# Substitutions in an antibody Fv against a nucleotidyltransferase domain

An arginine on a strand near the target's C terminus stands out at this site, flanked in the starting model by acidic antibody side chains. The target is a nucleotidyltransferase domain-containing protein from the Bacteroidota/Chlorobiota group, and the binder is an antibody Fv.

Target sequence: MVKRHNRAILIAKKYIDHLRKNNIKVEKAYLYGSYANGRAHKDSDIDIVVVSSEFKGSRYDESVRLAKLRRPINLHISPLAYNPKDFTKQNLIPYEAMTNGIRIA

Starting Fv: VH: QVQLQQSGPDVVRPGVSVKISCKGSGYDFTLYHMHWVKQSHAKSLEWIGVIEPFDDETKYNQKFKGKAAITVDKSSSTAYLELARLTSEDSAIYYCASQYGGIPMAYWGQGTSVTVSS VL: DIVLTQSPATLSVTPGDSVSLSCRASQTVNKYLHWYQQKSHESPRLLIKYASTLLSGIPSRFSGSGSGTDFTLSINSVETEDFGMYFCQQNYNYPFTFGAGTKLELK

Computed backbone of the complex, before any changes:
């Protein structure tokens, strides 16, 4: 349980570094979901919210772009892209990330 | 192992301020929210607020705005709660609680007693 | 603010009894409801997170159930070490709030 939690944090941090090396401006990032709250099993997704003012397309398209960058890091990474305008407590995933997530960037 | 060590008890006069410290060890302090909770003599627990040590972002219970100020010193892995213009209603035990492990208030400090006497 | 109402205020039992403690929220908190134990002169100890998930090291005689507004902490066959205060706490909306507690005491 603690081992999976700490491993997920290390993987998430490596992923954020990789995003930055690929010219993505990461303004904030959170680990959320089962790895953040200790309910993860070995097949659980590593849920990561990435916040950048440079995400101007649809959330789906930007998240797919982020997902293509996971391959050299870990295939369980499930990234979601948010523009700061939409990263507010009125939206479910931003609220969960801000309230219960782990700040990794 | 996760430890939160709080500063010792304070006995103070009305009208002054007090600053309580909470030093975290055994984990990466900057990753996890730090909460502060008041426990009055009636055994009631009140959430004061939270800070993200990464960038000092805070959220306060409206009841404590103007009374409480939450800060951190990342270099010493220490959170602080400052209480201003103390009255007898501020006499309580104050706890810090870390969000380590992915849930709010999972690990608690030992508590700091503040007594306001005339 | 979301008000958490715990009942009963006091529960007097003999070791071996099975008990249920109630926590009712004034509006939905989904599963963002947590249970703490506090013994005399100690800090609160987290027992159950997200309504029903038992923390590591907590005896299996403790269990939690509910979602939305109605939540229950159950202790199957109370032991003498279980006496103390029990609080529910929600982190669904700010400000986070606690119930007033249920005192579990020896009859």
């Amino acid at each position: 349980m603690v081992k999976r939690h700490n491993r997920a944090i290390l993987i998430a941090k490596k992923y954020i570094d990789h995003l930055r090396k690929n010219n993505i401006k990461v303004e904030k990032a959170y680990l959320y979901g089962s790895y953040a709250n200790g309910r993860a099993h070995k097949d659980s997704d590593i849920d990561i919210v990435v916040v950048s003012s440079e995400f101007k397309g649809s959330r789906y398209d930007e998240s797919v772009r982020l997902a293509k960058l996971r391959r050299p890091i870990n295939l369980h990474i499930s990234p979601l892209a948010y523009n700061p305008k939409d990263f507010t407590k009125q939206n479910l995933i931003p609220y969960e990330a801000m309230t219960n997530g782990i700040r990794i960037a | 192992q996760v430890q939160l060590q709080q500063s010792g008890p304070d006995v103070v006069r009305p009208g002054v301020s007090v600053k309580i410290s909470c030093k975290g060890s055994g984990y990466d302090f900057t990753l996890y929210h730090m909460h502060w909770v008041k426990q009055s003599h009636a055994k009631s627990l009140e959430w004061i607020g939270v800070i993200e040590p990464f960038d000092d972002e805070t959220k306060y219970n409206q009841k404590f705005k103007g009374k409480a100020a939450i800060t951190v010193d990342k270099s010493s892995s220490t959170a602080y709660l400052e209480l201003a213009r103390l009255t007898s209603e501020d006499s309580a035990i104050y706890y810090c609680a870390s969000q380590y492990g992915g849930i709010p208030m999972a690990y608690w400090g030992q508590g700091t007693s503040v007594t306001v006497s005339s | 603010d979301i008000v958490l109402t715990q009942s009963p205020a006091t529960l007097s039992v003999t070791p071996g009894d099975s008990v249920s403690l109630s926590c009712r929220a004034s509006q939905t908190v989904n599963k963002y409801l947590h249970w703490y134990q506090q013994k005399s002169h100690e800090s609160p100890r987290l027992l159950i997170k997200y309504a029903s998930t038992l923390l590591s090291g907590i005896p299996s005689r403790f269990s939690g159930s509910g979602s939305g507004t109605d939540f229950t902490l159950s202790i199957n066959s109370v032991e003498t070490e279980d006496f103390g205060m029990y609080f529910c706490q929600q982190n669904y909306n700010y400000p986070f709030t606690f119930g007033a507690g249920t005192k579990l005491e020896l009859k």

All structures and binding changes here are computed predictions, with nothing measured at the bench. H: and L: mark heavy- and light-chain residues, numbered sequentially along each chain, and unprefixed residues belong to the target. Each step modifies the running best, initially the starting Fv.

## Step 1: H:Gln99Arg

H:Gln99, in CDR-H3, hydrogen-bonds to the backbone of Thr99. For binding to the target, H:Gln99Arg is predicted to be harmful. The complex cannot be placed reliably, so no contacts explain why arginine fares worse in this background. Glutamine stays.

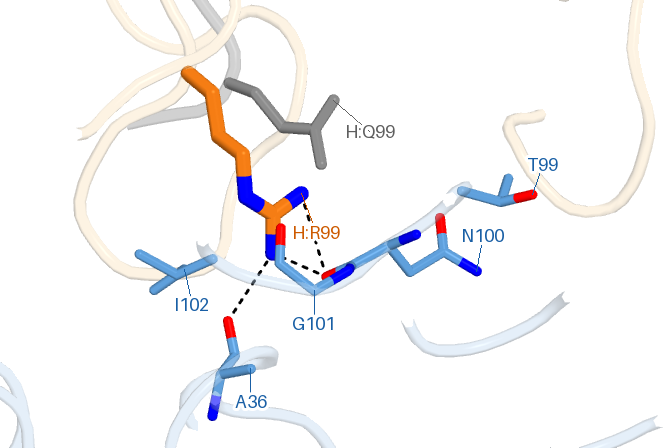
H:Gln99Arg beside Ala36 and Thr99 through Ile102, with the old side chain gray, the new one orange and target residues blue. Each close-up shows one of several predicted models, with close polar atoms joined by dashes; a bond that most other predictions lack is treated as absent in the text.

## Step 2: H:Phe54Glu

H:Phe54, in CDR-H2, rests against the strand residues Arg103 and Ala105. Relative to the running best, H:Phe54Glu probably binds far worse in the model, and no dependable pose emerges. Although glutamate could pair with arginine, a ring covering its flat guanidinium and the nearby alanine seems more useful. Phenylalanine stays.

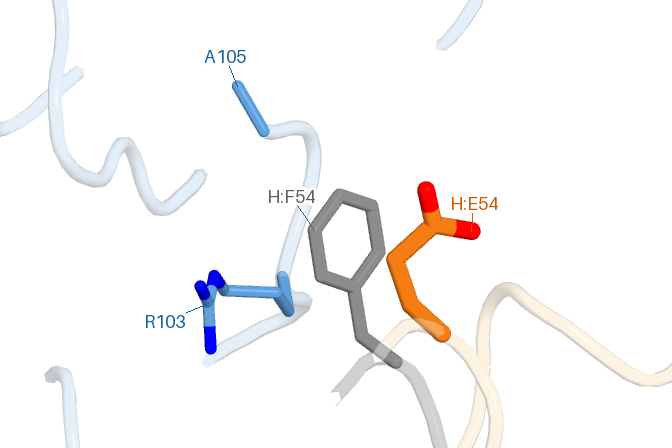
H:Phe54Glu with Arg103 and Ala105.

## Step 3: H:Tyr32Thr

H:Tyr32, in CDR-H1, hydrogen-bonds to His5 and lies against Ile102. Introduce H:Tyr32Thr and what you get is a steep decline in predicted binding. The pose is uncertain, but threonine, despite its hydroxyl, is probably too short to span these helix and strand residues. The substitution is dropped.

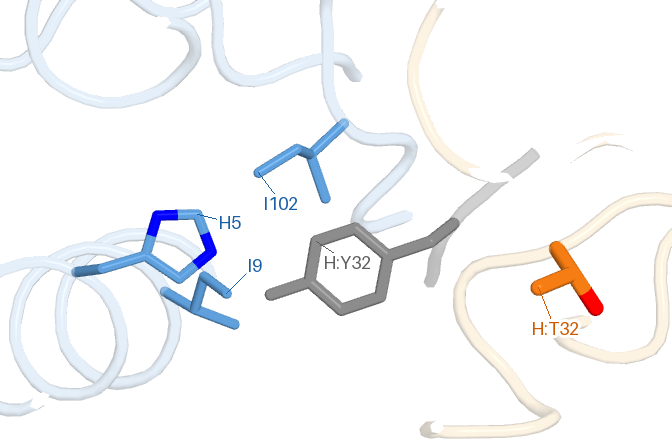
H:Tyr32Thr with His5, Ile9 and Ile102.

## Step 4: H:Tyr100His/H:Ile103Val

In CDR-H3, H:Tyr100 grazes Val2 and Asn6, while H:Ile103 just reaches Asn37. Relative to the running best, the pair greatly weakens the modelled association with the target. No trustworthy pose results, and such light contacts do not explain the loss. The original residues may support the loop's shape, but neither substitution can be blamed individually. Both are dropped.

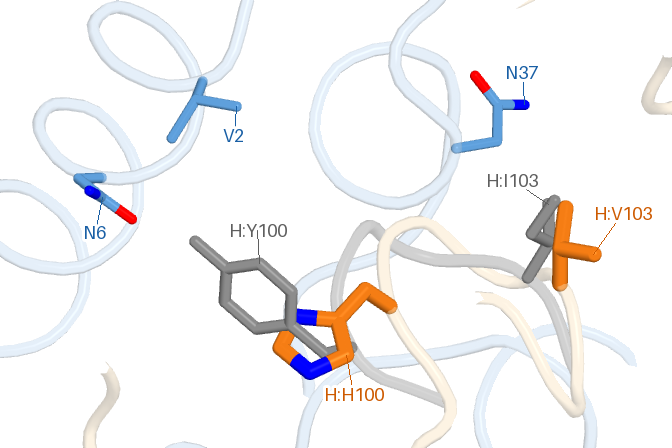
H:Tyr100His/H:Ile103Val with Val2, Asn6 and Asn37.

## Step 5: L:Asn91Ser

L:Asn91, in CDR-L3, hydrogen-bonds to Asn100. The binder bearing L:Asn91Ser is expected to stick to the target better than the running best, and is carried forward.

Serine keeps the bond to Asn100 and also engages it through its backbone. L:Tyr32 settles against Asn100 and L:Tyr50 against Arg39, while H:Gln99 switches from the Thr99 backbone to that of Gly101. Hydrogen bonds from H:His33 to Met98 and from L:Tyr92 to Tyr95 disappear. The gain may reflect this wider resettling more than serine itself.

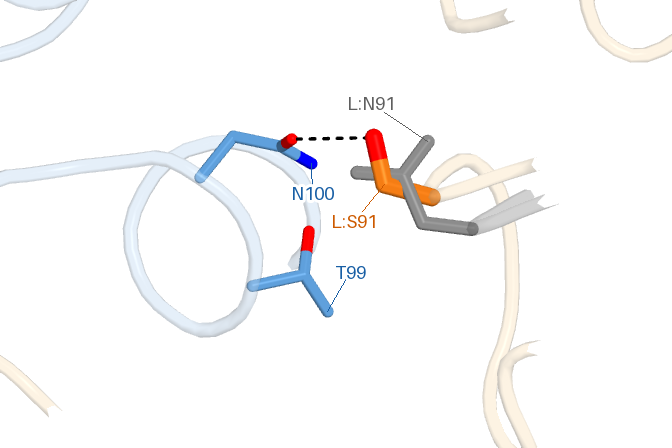
L:Asn91Ser with Thr99 and Asn100.

## Step 6: L:Tyr50Gln

L:Tyr50, in CDR-L2, lies across Asn37 and Arg39. As long as L:Tyr50Gln is included, the binder is predicted to fall far short of the running best. Its placement is unreliable. A broad aromatic face probably suits these planar amide and guanidinium groups better than a flexible polar chain does. Tyrosine stays.

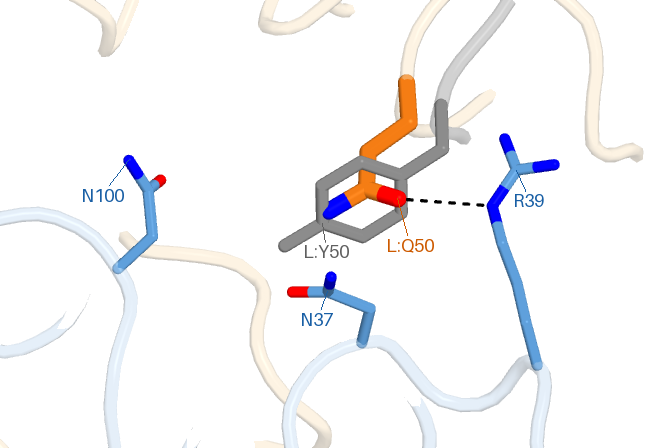
L:Tyr50Gln with Asn37, Arg39 and Asn100.

## Step 7: H:His33Lys

H:His33, in CDR-H1, now only brushes Met98, Thr99 and Gly101. For binding to the target, H:His33Lys is computed to be beneficial, and it joins the running best.

Lysine hydrogen-bonds to the Met98 backbone. Carbonyls at a helix's C-terminal end often lack partners, so a long, positively charged donor plausibly suits them. H:Gln99 returns from Gly101 to Thr99. The gain comes even though H:Glu52 loses its Arg103 salt bridge and its hydrogen bond to Tyr30.

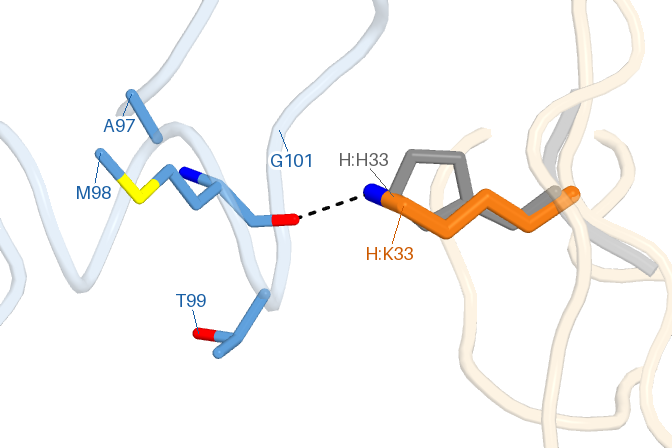
H:His33Lys with Ala97, Met98, Thr99 and Gly101.

## Step 8: H:Gly102Asn

H:Gly102, in CDR-H3, sits lightly against His5, Ala36, Asn37, Asn100 and Ile102. Relative to the running best, H:Gly102Asn probably binds far worse, according to a prediction that yields no credible pose. With so many neighbours, there may be no room for a side chain, or the loop may need glycine's flexibility. Glycine stays.

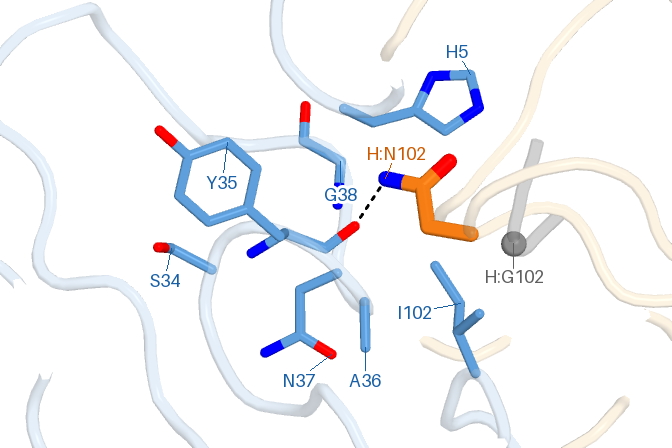
H:Gly102Asn with His5, Ser34 through Gly38, and Ile102.

## Step 9: H:Lys33Gln

H:Lys33 donates a hydrogen bond to the Met98 backbone. Introduce H:Lys33Gln and what you get is a sharp drop in expected binding, with the pose left unresolved. Glutamine can also donate hydrogen bonds, but it is shorter and neutral, which suggests that reach or charge matters here. Lysine stays.

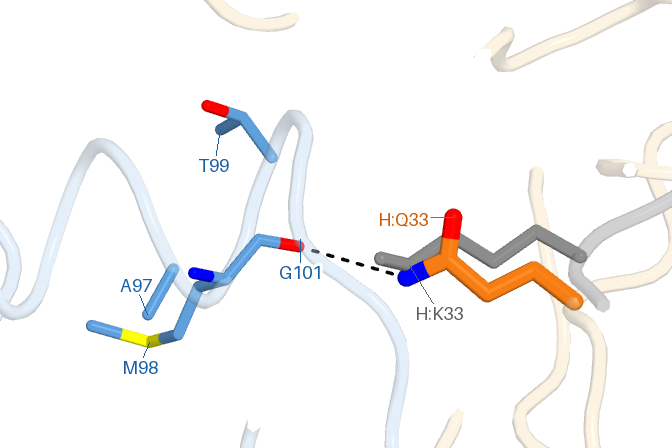
H:Lys33Gln with Ala97, Met98, Thr99 and Gly101.

## Step 10: L:Asn93Ile

L:Asn93, in CDR-L3, leans on Tyr95. Relative to the running best, L:Asn93Ile strengthens the predicted association with the target, and is kept. Isoleucine touches the same residue, and other contacts are unchanged. A hydrocarbon side chain is probably a better partner for the aromatic ring than a polar amide.

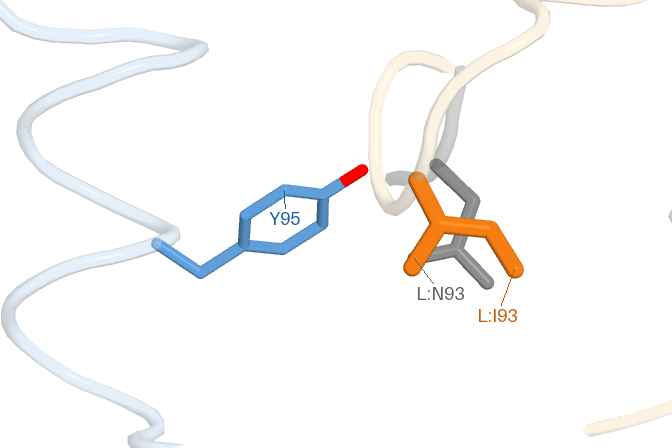
L:Asn93Ile with Tyr95.

## Step 11: L:Ser91Asn

L:Ser91 hydrogen-bonds to Asn100 through backbone and side chain, and this substitution restores the starting residue. The binder bearing L:Ser91Asn is predicted to stick about as well as the running best, so serine stays.

Asparagine engages Asn100 in the same way. H:Lys33 and L:Phe96 gain contact with Thr99, while H:Gln99 loses it, L:Tyr32 leaves Asn100 and H:Glu52 leaves Arg103. Serine's earlier advantage therefore seems to depend on its surroundings.

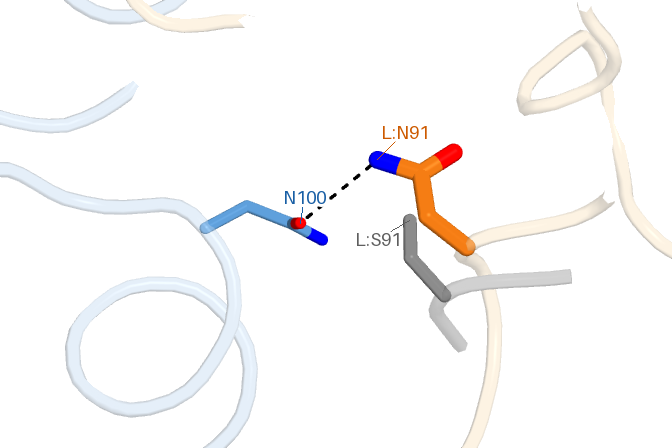
L:Ser91Asn with Asn100.

## Step 12: H:Gln99Arg/L:Tyr92Leu

H:Gln99 hydrogen-bonds to the Thr99 backbone, and L:Tyr92, in CDR-L3, skims the target's Leu92, Tyr95 and Thr99. As long as this pair is included, the binder is expected to outbind the running best. Both substitutions are carried forward.

Arginine hydrogen-bonds to the backbones of Ala36, Asn100 and Gly101 and lies against Ile102, plausibly because its guanidinium can bridge separated carbonyls. L:Leu92 makes only glancing contact. H:Lys33 and L:Phe96 engage Thr99, while L:Tyr32 releases Glu96 and L:Lys49 releases Asn37. The same arginine fared worse in step 1, so the leucine or the intervening substitutions may accommodate it. Neither half of the pair can take sole credit.

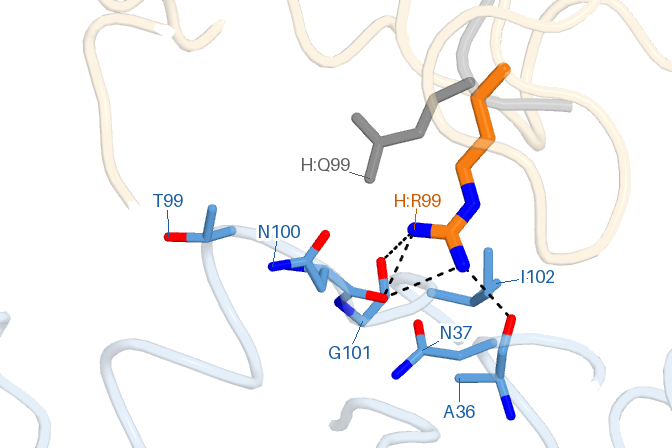
H:Gln99Arg with Ala36, Asn37 and Thr99 through Ile102.

## Step 13: L:Tyr50Leu

L:Tyr50 still covers Asn37 and Arg39. For binding to the target, L:Tyr50Leu is predicted to be very harmful, and it is dropped.

Leucine touches the same residues and L:Tyr32 regains its bond to Glu96, but L:Lys31 now sits near the like-charged Arg39. Repulsion may contribute. Taken with the glutamine result, this suggests that the position needs an aromatic ring.

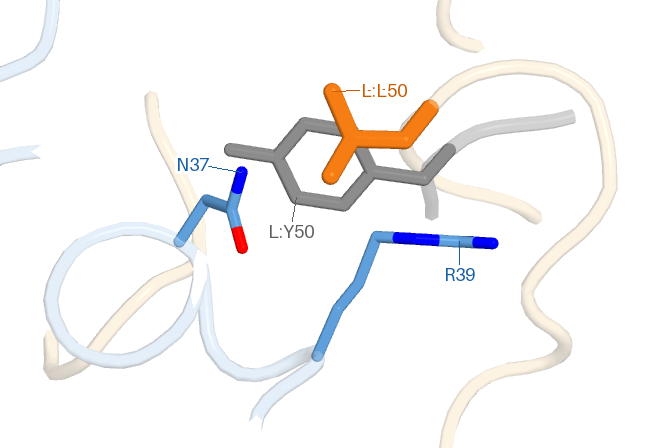
L:Tyr50Leu with Asn37 and Arg39.

## Step 14: H:Leu31Tyr

H:Leu31, in CDR-H1, nestles against Ile9 and Ile102. Relative to the running best, H:Leu31Tyr probably binds far worse in the model, so leucine stays.

Tyrosine keeps Ile9 but trades Ile102 for Lys13. Packing is also lost between H:Tyr32 and His5, and between L:Phe96 and Thr99. The ring seems too large for this hydrophobic patch and may push the interface out of register.

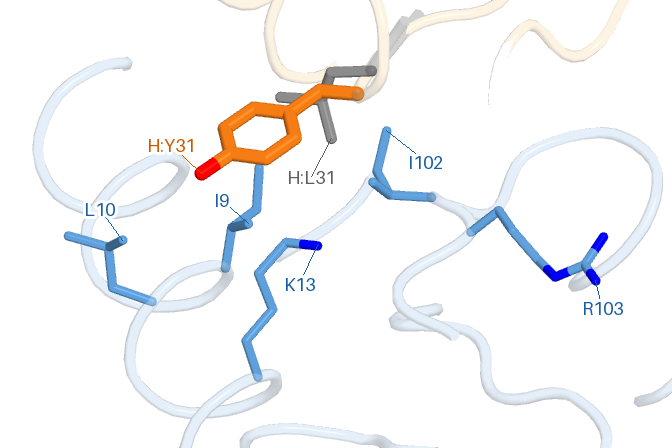
H:Leu31Tyr with Ile9, Leu10, Lys13, Ile102 and Arg103.

## Step 15: H:Arg99Tyr

H:Arg99 links the backbones of Ala36, Asn100 and Gly101 and touches Ile102. Introduce H:Arg99Tyr and what you get is a large decline in computed binding. Arginine stays.

Tyrosine bonds to Ala36 and Asn100 and packs against Asn100 and Ile102, but misses Gly101. H:Lys33 shifts from Thr99 to Gly101, and H:Tyr32 and L:Phe96 lose packing. New hydrogen bonds from L:Tyr32 to Glu96 and L:Ser91 to Asn100 do not compensate. A rigid, neutral ring probably fits these carbonyls less well than a flexible donor.

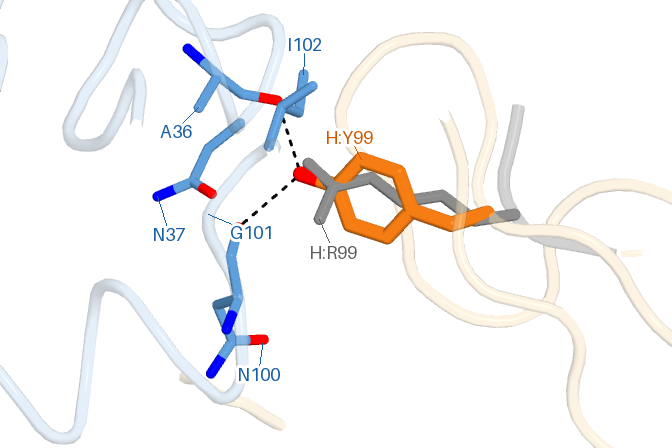
H:Arg99Tyr with Ala36, Asn37, Asn100, Gly101 and Ile102.

## The best design

The best design comes from step 12 and carries H:His33Lys/H:Gln99Arg/L:Asn91Ser/L:Tyr92Leu/L:Asn93Ile. It is predicted to bind far better than the starting Fv, with a confidently modelled interface.

Final Fv: VH: QVQLQQSGPDVVRPGVSVKISCKGSGYDFTLYKMHWVKQSHAKSLEWIGVIEPFDDETKYNQKFKGKAAITVDKSSSTAYLELARLTSEDSAIYYCASRYGGIPMAYWGQGTSVTVSS VL: DIVLTQSPATLSVTPGDSVSLSCRASQTVNKYLHWYQQKSHESPRLLIKYASTLLSGIPSRFSGSGSGTDFTLSINSVETEDFGMYFCQQSLIYPFTFGAGTKLELK

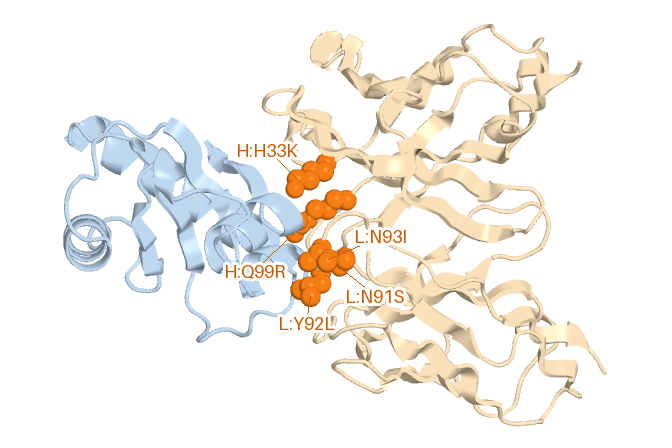
The final complex, with the target pale blue, the binder pale orange and side chains that differ from the start as orange spheres.

## What this target wants

The predictions favor long, positively charged donors facing the backbone of Met98 through Gly101 and of Ala36. H:Lys33 and H:Arg99 fill this role, although the arginine is favored only in the later background, alongside L:Leu92.

Around this centre, they favor aromatic rings: H:Tyr32 on His5 and Ile102, H:Phe54 on Arg103 and Ala105, and L:Tyr50 on Asn37 and Arg39. Aliphatic side chains suit H:31, against Ile9 and Ile102, and L:93, against Tyr95. At L:91, serine or asparagine can engage Asn100. The H:Asp55 salt bridge to Arg103 and the packing of L:Tyr94 and L:Phe96 on Thr99 appear in the final model but remain untested.

The predictions argue against replacing the rings at H:32, H:54 or L:50 with non-aromatic side chains, placing tyrosine at H:31 or H:99, or putting glutamine at H:33. They also favor keeping glycine at H:102 and avoiding the combination H:Tyr100His/H:Ile103Val, even though those positions make little direct contact.